# Side-chain substitutions in a nanobody against ABC-three component system middle component 6

The target was ABC-three component system middle component 6 from Bacillales, possibly a single domain of it.

Target sequence: MDFFHLSKHQAVEENILVSSKIIYELLKSSMHIDELFLEYAHSRNLILSLNIERILYLSLAFLYSVNKVEITNNMVRRA

Starting nanobody, numbered sequentially along the chain: QVQLQESGGGLVQAGGSLRLSCAASGTLSGINLMGWYRQAPGKERELVASIFADGIAFYADSVKGRFTISRDNAKNTVYLQMNSLKPEDTAVYYCAVILVPIGRYRGGNAYWGQGTQVTVSS

A model of the two together, with the target as the first chain:
Amino acid sequence: MDFFHLSKHQAVEENILVSSKIIYELLKSSMHIDELFLEYAHSRNLILSLNIERILYLSLAFLYSVNKVEITNNMVRRA
Amino acid sequence: QVQLQESGGGLVQAGGSLRLSCAASGTLSGINLMGWYRQAPGKERELVASIFADGIAFYADSVKGRFTISRDNAKNTVYLQMNSLKPEDTAVYYCAVILVPIGRYRGGNAYWGQGTQVTVSS
């Protein structure tokens, strides 16, 4: 039985949902994607890596897909 | 331009199963989600499940454990396996492709199928 593989897959989805919530809370006003990602990294005490940036892009895609954000010219705002 | 062709809806008894399919014509580029939304009469359209090209999937709480979304990137096709169906699942199910306007992909858009009726009788 491979509990680590199942847990690993679930953790990835949970990380995106957690990141989405944090991103949404950071959006008190319209922000450029670069600014938003740096604020996310700062708030989480993280260094922006390629893996973290990928998770953040997926988080924005999720929020966009459920109409929680609007994205225009790399500016993001709550919908 | 993306066009969507849905299939697999119908009438089923409670506790039964259905499998929905949706094929997208055209090329999907950038960050995109394929998924299923549903709308019951008098209700707003809601997300049922969505999936990224790499297989990361999201589900509405009401369908977790009963529905499974999957995606065949070579065929640009998304599937929804619906098990343990309940009368509350009765709705028109819409396939969707969401192109996210991030980076070079400025033309973000949502493409929708025409919908397929799923009716679950008690």

All structures and binding effects described here were computed, and none was measured.

## CDR2 and CDR3 at the target surface

The first step made F58Y in CDR2, where the nanobody's Phe58 rested against Ile16, Leu17 and Phe62 of the target. The substitution was predicted to weaken binding relative to the parent, meaning the best design so far, and the variant could not be placed reliably on the target. Tyrosine adds only a hydroxyl, but among these nonpolar side chains that group may have lacked both room and a hydrogen-bonding partner.

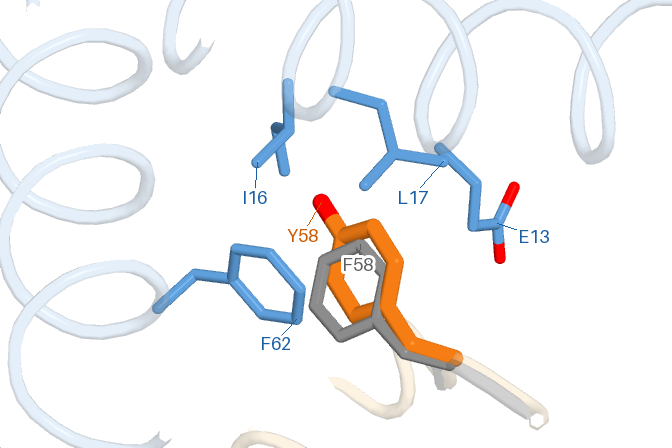
F58Y, overlaid on the parent's pose, is shown with the old side chain in gray, the new one in orange and the target's Glu13, Ile16, Leu17 and Phe62 in blue. These views use one predicted model apiece and draw its polar contacts as dashes; the description keeps to bonds found in a majority of the models.

I102P altered a CDR3 isoleucine that lay against the target's Tyr57, Leu60 and Ile71. Binding was predicted to weaken, and no dependable binding mode emerged. Proline has less reach than isoleucine and restricts the backbone, so it probably could not cover the same hydrophobic surface.

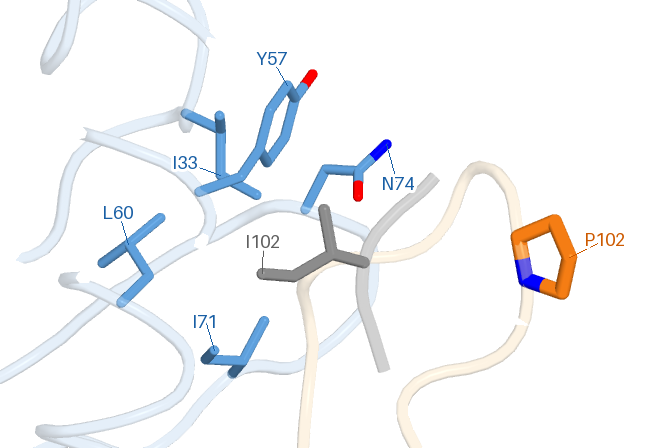
I102P is overlaid on the parent's pose beside the target's Ile33, Tyr57, Leu60, Ile71 and Asn74.

L33V + F58W changed the nanobody's Leu33 in CDR1, which grazed the target's Ala61, Phe62 and Ser65, along with Phe58 on its nonpolar patch. The pair was predicted to weaken binding and left the complex poorly defined. Tryptophan, like tyrosine, is larger than phenylalanine and carries a polar group, which may suit this patch badly, although the shorter valine could also have been responsible.

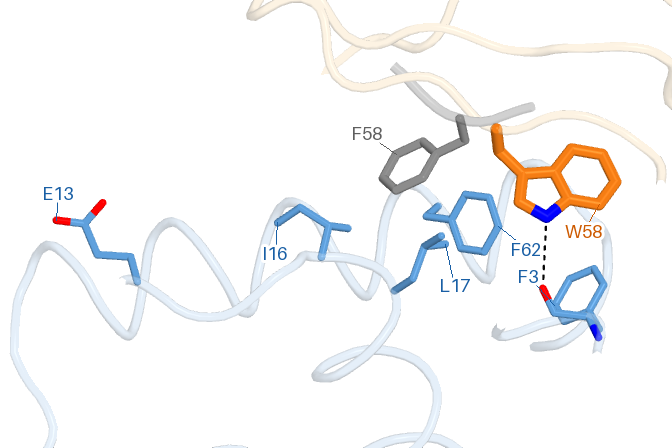
F58W appears with the target's Phe3, Glu13, Ile16, Leu17 and Phe62.

R106L replaced a CDR3 arginine that only brushed the target's Asn73 and Asn74. The prediction was for weaker binding, with no trustworthy placement of the nanobody. Such faint contacts explained little, though leucine cannot form the side-chain hydrogen bonds that this polar loop invites.

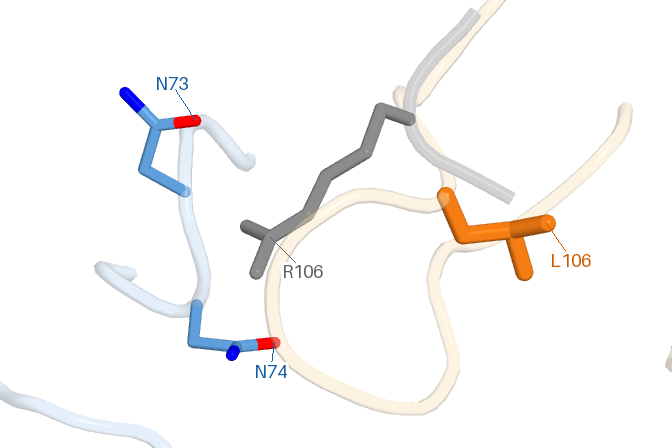
R106L is shown beside the target's Asn73 and Asn74.

V100Y enlarged a CDR3 valine seated against the target's Ala61 and Tyr64. It was predicted to weaken binding, and the variant's position on the target was uncertain. Valine fits close to a helix face, where an aromatic ring may have been too bulky. With nothing yet carried forward, the starting design remained the parent.

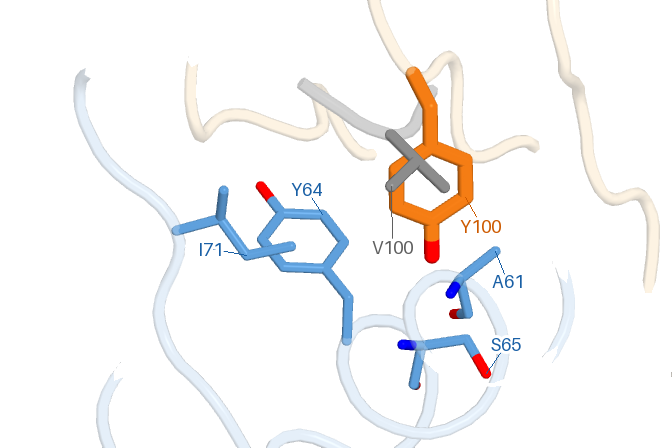
V100Y is overlaid on the parent's pose with the target's Ala61, Tyr64, Ser65 and Ile71.

## The loops and their flanking residues

A110S changed a CDR3 alanine that had no persistent contact with the target. This substitution was predicted to strengthen binding and was carried forward. Ser110 had no persistent contact either, so the interface offered no explanation, though an effect on the loop's own shape was possible.

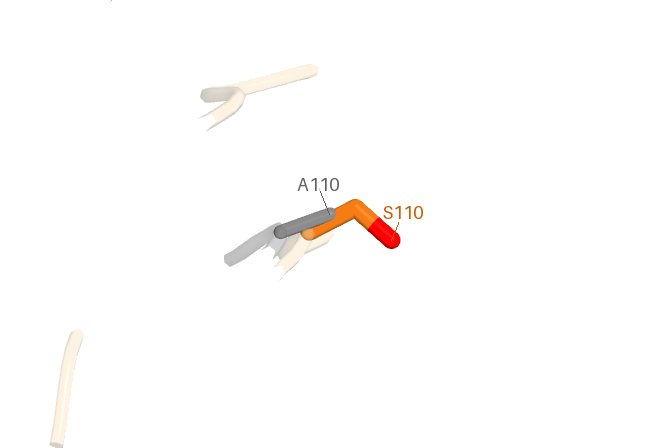
A110S is shown with no target residue close enough to be drawn.

I102A shortened the nanobody's Ile102, which in the new parent touched the target's Tyr57, Ala61 and Ile71. Binding was predicted to weaken greatly, and no reliable complex was obtained. Taken with the proline result, this suggested that the position needed a hydrophobic side chain long enough to reach the target's surface.

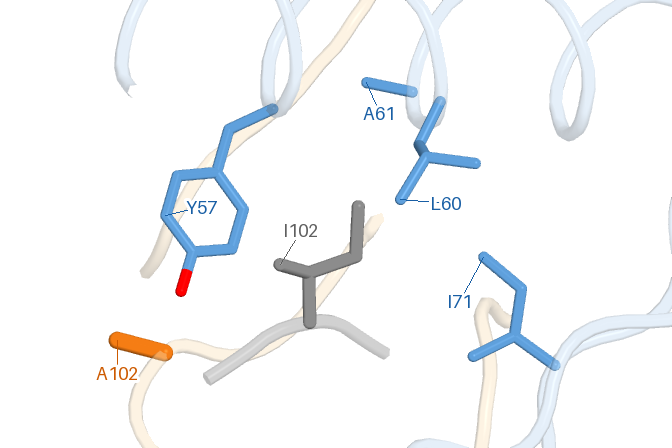
I102A is overlaid on the parent's pose among the target's Tyr57, Leu60, Ala61 and Ile71.

A57T + G108A altered two lightly engaged nanobody residues: Ala57 in CDR2 skimmed the target's Glu13, and Gly108 in CDR3 skimmed its Tyr64. Together they were predicted to strengthen binding, and both entered the parent.

Thr57 hydrogen-bonded to the target's Glu13 through both side chain and backbone. Ala108 nestled against the target's Tyr64 and Ile71 and formed a main-chain hydrogen bond with Ile71. Elsewhere, the nanobody's Ile31 reached the target's Leu58, its Arg106 reached Ile33, and its Arg104 backbone bonded to Asn74, while its Val100 and Pro101 drew away from Tyr64. Alanine is less flexible than glycine and may have settled CDR3 against the target's strand, but neither substitution could be credited alone.

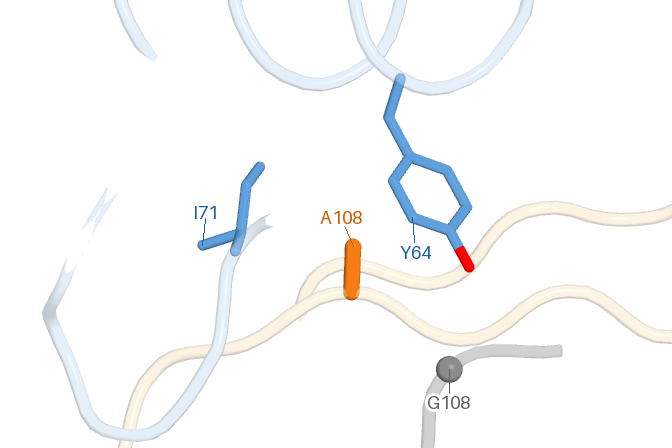
G108A is shown against the target's Tyr64 and Ile71.

## CDR3 along the target's strand and adjoining loop

In R104N + N109S, the nanobody's Arg104 had been bonded through its backbone to the target's Asn74, and its Asn109 had made glancing contact with Tyr64. The combination was predicted to weaken binding and was set aside. Both replacements kept those contacts, but the nanobody's Arg106 lost its contact with the target's Tyr57 and a hydrogen bond to Asn74. The cost may therefore have been indirect, arising from a disturbed neighbor in the loop.

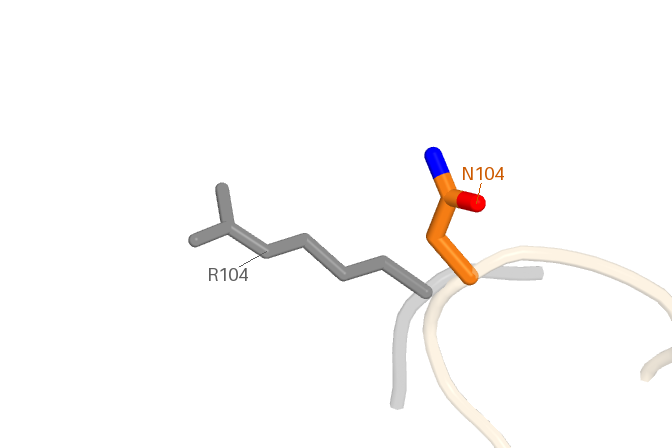
R104N is shown with no target residue near enough to be drawn.

R104K + S110K changed the same arginine together with the nanobody's Ser110, which by then lightly touched the target's Tyr64. Predicted binding was essentially unchanged, so the parent stayed. Lys104 preserved the backbone bond to the target's Asn74, while Lys110 lay along Tyr64 and hydrogen-bonded to Asn67. These added contacts brought no net benefit, perhaps because fixing a flexible, well-hydrated lysine costs about as much as it returns, or because the two substitutions offset each other.

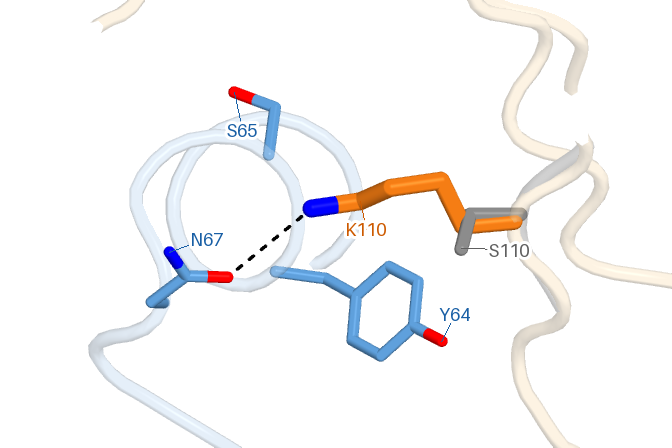
S110K appears beside the target's Tyr64, Ser65 and Asn67.

Y105N replaced a CDR3 tyrosine that was only marginally in contact with the target's Asn73 and Asn74. Stronger binding was predicted, and the variant became the parent. Asn105 touched the same residues just as lightly, so contacts did not account for the gain. Asparagine often suits turns and might have favored the loop's bound shape.

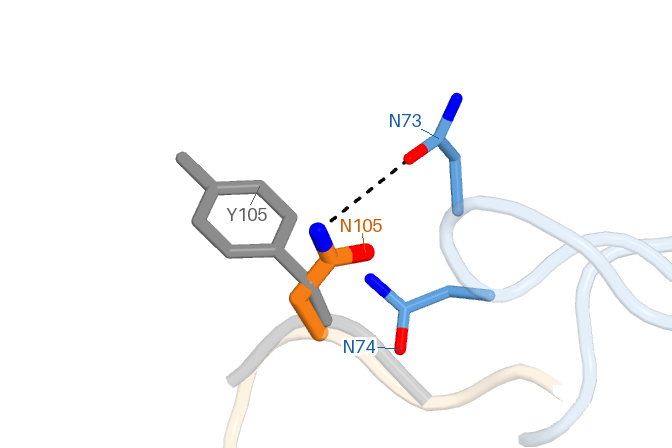
Y105N is shown near the target's Asn73 and Asn74.

G107N added a side chain to a CDR3 glycine that passed lightly over the target's Ile71 and Thr72. It was predicted to weaken binding and was not kept. Yet Asn107 leaned on the target's Thr72 and hydrogen-bonded to the backbone of Asn73. Crowding or the cost of stripping water from the amide may have outweighed these contacts, which by themselves did not explain the loss.

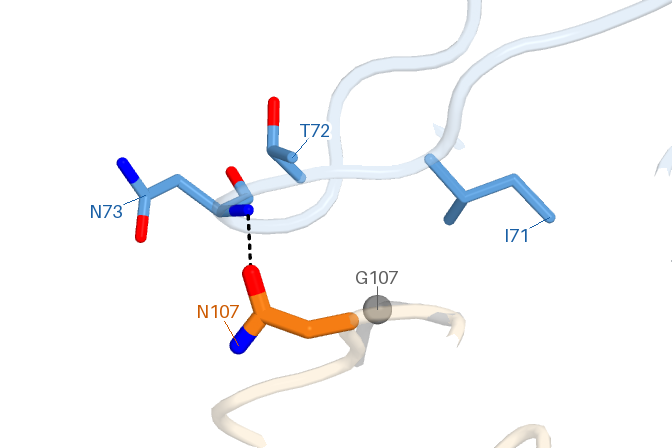
G107N is shown with the target's Ile71, Thr72 and Asn73.

## Both sides of CDR3, and CDR1

I98V + N109P trimmed the nanobody's Ile98, which pressed against the target's Tyr64 and Ser65, and replaced its Asn109, at the fringe of Tyr64. The pair was predicted to weaken binding sharply and was dropped.

Val98 retained its neighbors, but Pro109 had no stable contact, and the nanobody shifted on the target. Its Leu33 met the target's Ala61, and its Pro101 met Tyr64 and Ile71. Meanwhile, its Ile31 left the target's Leu58, its Ala108 left Tyr64, and its Arg104 lost the backbone bond to Asn74. All three lost interactions had arrived with A57T + G108A. Proline may have bent the loop out of that arrangement, although a contribution from valine could not be excluded.

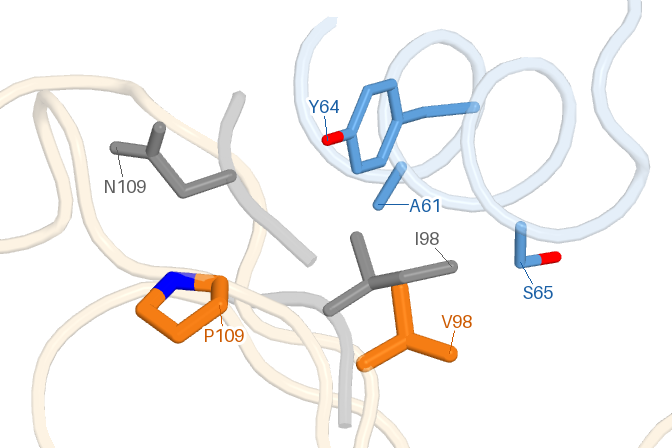
I98V + N109P is shown with the target's Ala61, Tyr64 and Ser65.

S29F + G107S paired a change at Ser29 in CDR1, which had no lasting target contact, with another at Gly107, which grazed the target's Ile71 and Thr72. This step was predicted to strengthen binding, and both substitutions were carried forward. Phe29 found no lasting contact, while Ser107 hydrogen-bonded to the backbone of the target's Asn73. Asparagine had made that bond too, so the bond alone was an insufficient explanation. Serine may have supplied it with less bulk, or Phe29 may have helped indirectly.

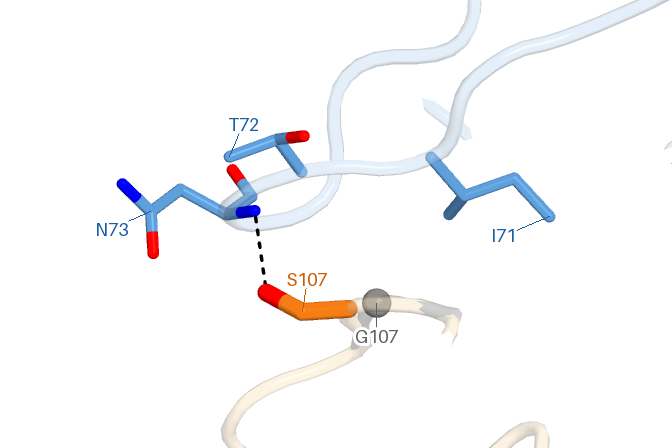
G107S appears beside the target's Ile71, Thr72 and Asn73.

P101Y + N109V changed two CDR3 residues with faint contacts, Pro101 to the target's Tyr57 and Asn109 to its Tyr64. A large weakening of binding was predicted, and the variant, which had no credible bound position, was discarded. Removing a proline and adding a β-branched valine could each have reshaped the loop, and their effects could not be separated.

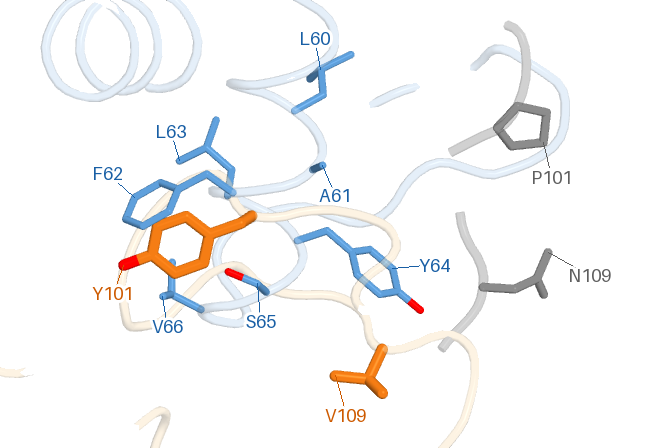
P101Y + N109V is overlaid on the parent's pose with the target's Leu60, Ala61, Phe62, Leu63, Tyr64, Ser65 and Val66.

R106N revisited the nanobody's Arg106, now extensively engaged. It lay against the target's Ile33, Tyr57 and Asn74, formed a salt bridge with Asp34, and hydrogen-bonded to Tyr57 and Asn74, the latter through its backbone as well. The substitution was predicted to weaken binding, and the parent was retained. Asn106 made only backbone hydrogen bonds, to the target's Asn73 and Asn74, and the nanobody's Thr57 regained a backbone bond to Glu13. Neither leucine nor asparagine offered arginine's combination of length and positive charge, which this site probably favored.

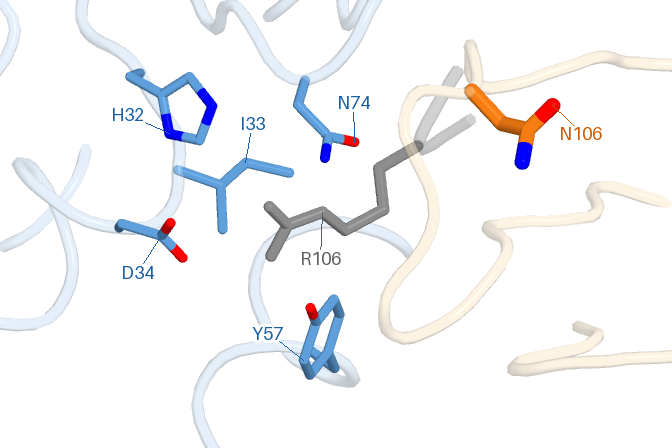
R106N is shown with the target's His32, Ile33, Asp34, Tyr57 and Asn74.

## The assembled interface

The best design overall carried S29F + A57T + Y105N + G107S + G108A + A110S. It was predicted to bind far more strongly than the starting nanobody, and its interface was modelled with confidence.

Final sequence: QVQLQESGGGLVQAGGSLRLSCAASGTLFGINLMGWYRQAPGKERELVASIFADGITFYADSVKGRFTISRDNAKNTVYLQMNSLKPEDTAVYYCAVILVPIGRNRSANSYWGQGTQVTVSS

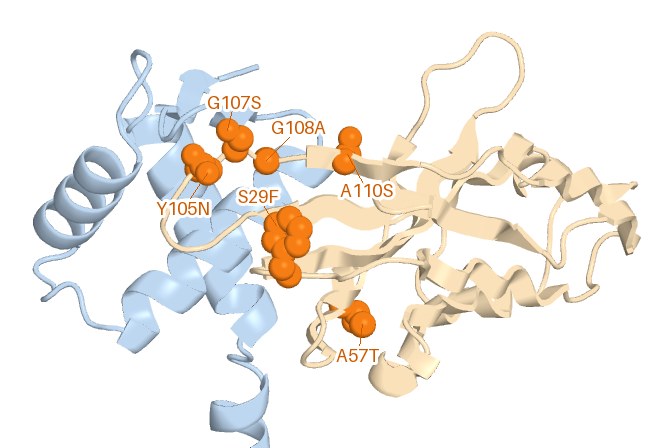
The whole final complex is shown with the target in pale blue, the nanobody in pale orange and the side chains that differ from the start as orange spheres.

The predictions favored closely fitted hydrophobic side chains against the target's helices. The nanobody's Phe58 covered the target's Glu13, Ile16, Leu17 and Phe62, its Val100 met Ala61, and its Ile102 met Tyr57. The nanobody's Ile31, Phe52, Ile56 and Ile98 extended this surface, while its Asp54 formed a salt bridge with the target's Arg54 and its Tyr37 bonded to the backbone of Ser65. None of these last six was varied alone.

Along the target's strand and adjoining loop, the predictions favored a long cationic residue followed by small ones. The nanobody's Arg106 reached the target's Asp34, Tyr57 and Asn74, its Ser107 bonded to the backbone of Asn73, and its Ala108 fitted against Tyr64 and Ile71, with Ser110 also meeting Tyr64. Asparagine was preferred to tyrosine at nanobody position 105. Ser107 and Ala108 were supported only as members of pairs, as were Phe29 and Thr57, which had no firm contacts in the final model.

In the nanobody, the predictions argued against larger aromatics at positions 58 and 100, a shorter side chain at 102, loss of arginine at 106 and asparagine at 107. They also suggested caution at Pro101 and Asn109, since every pair that altered either was predicted to weaken binding, even though both lay at the edge of the interface.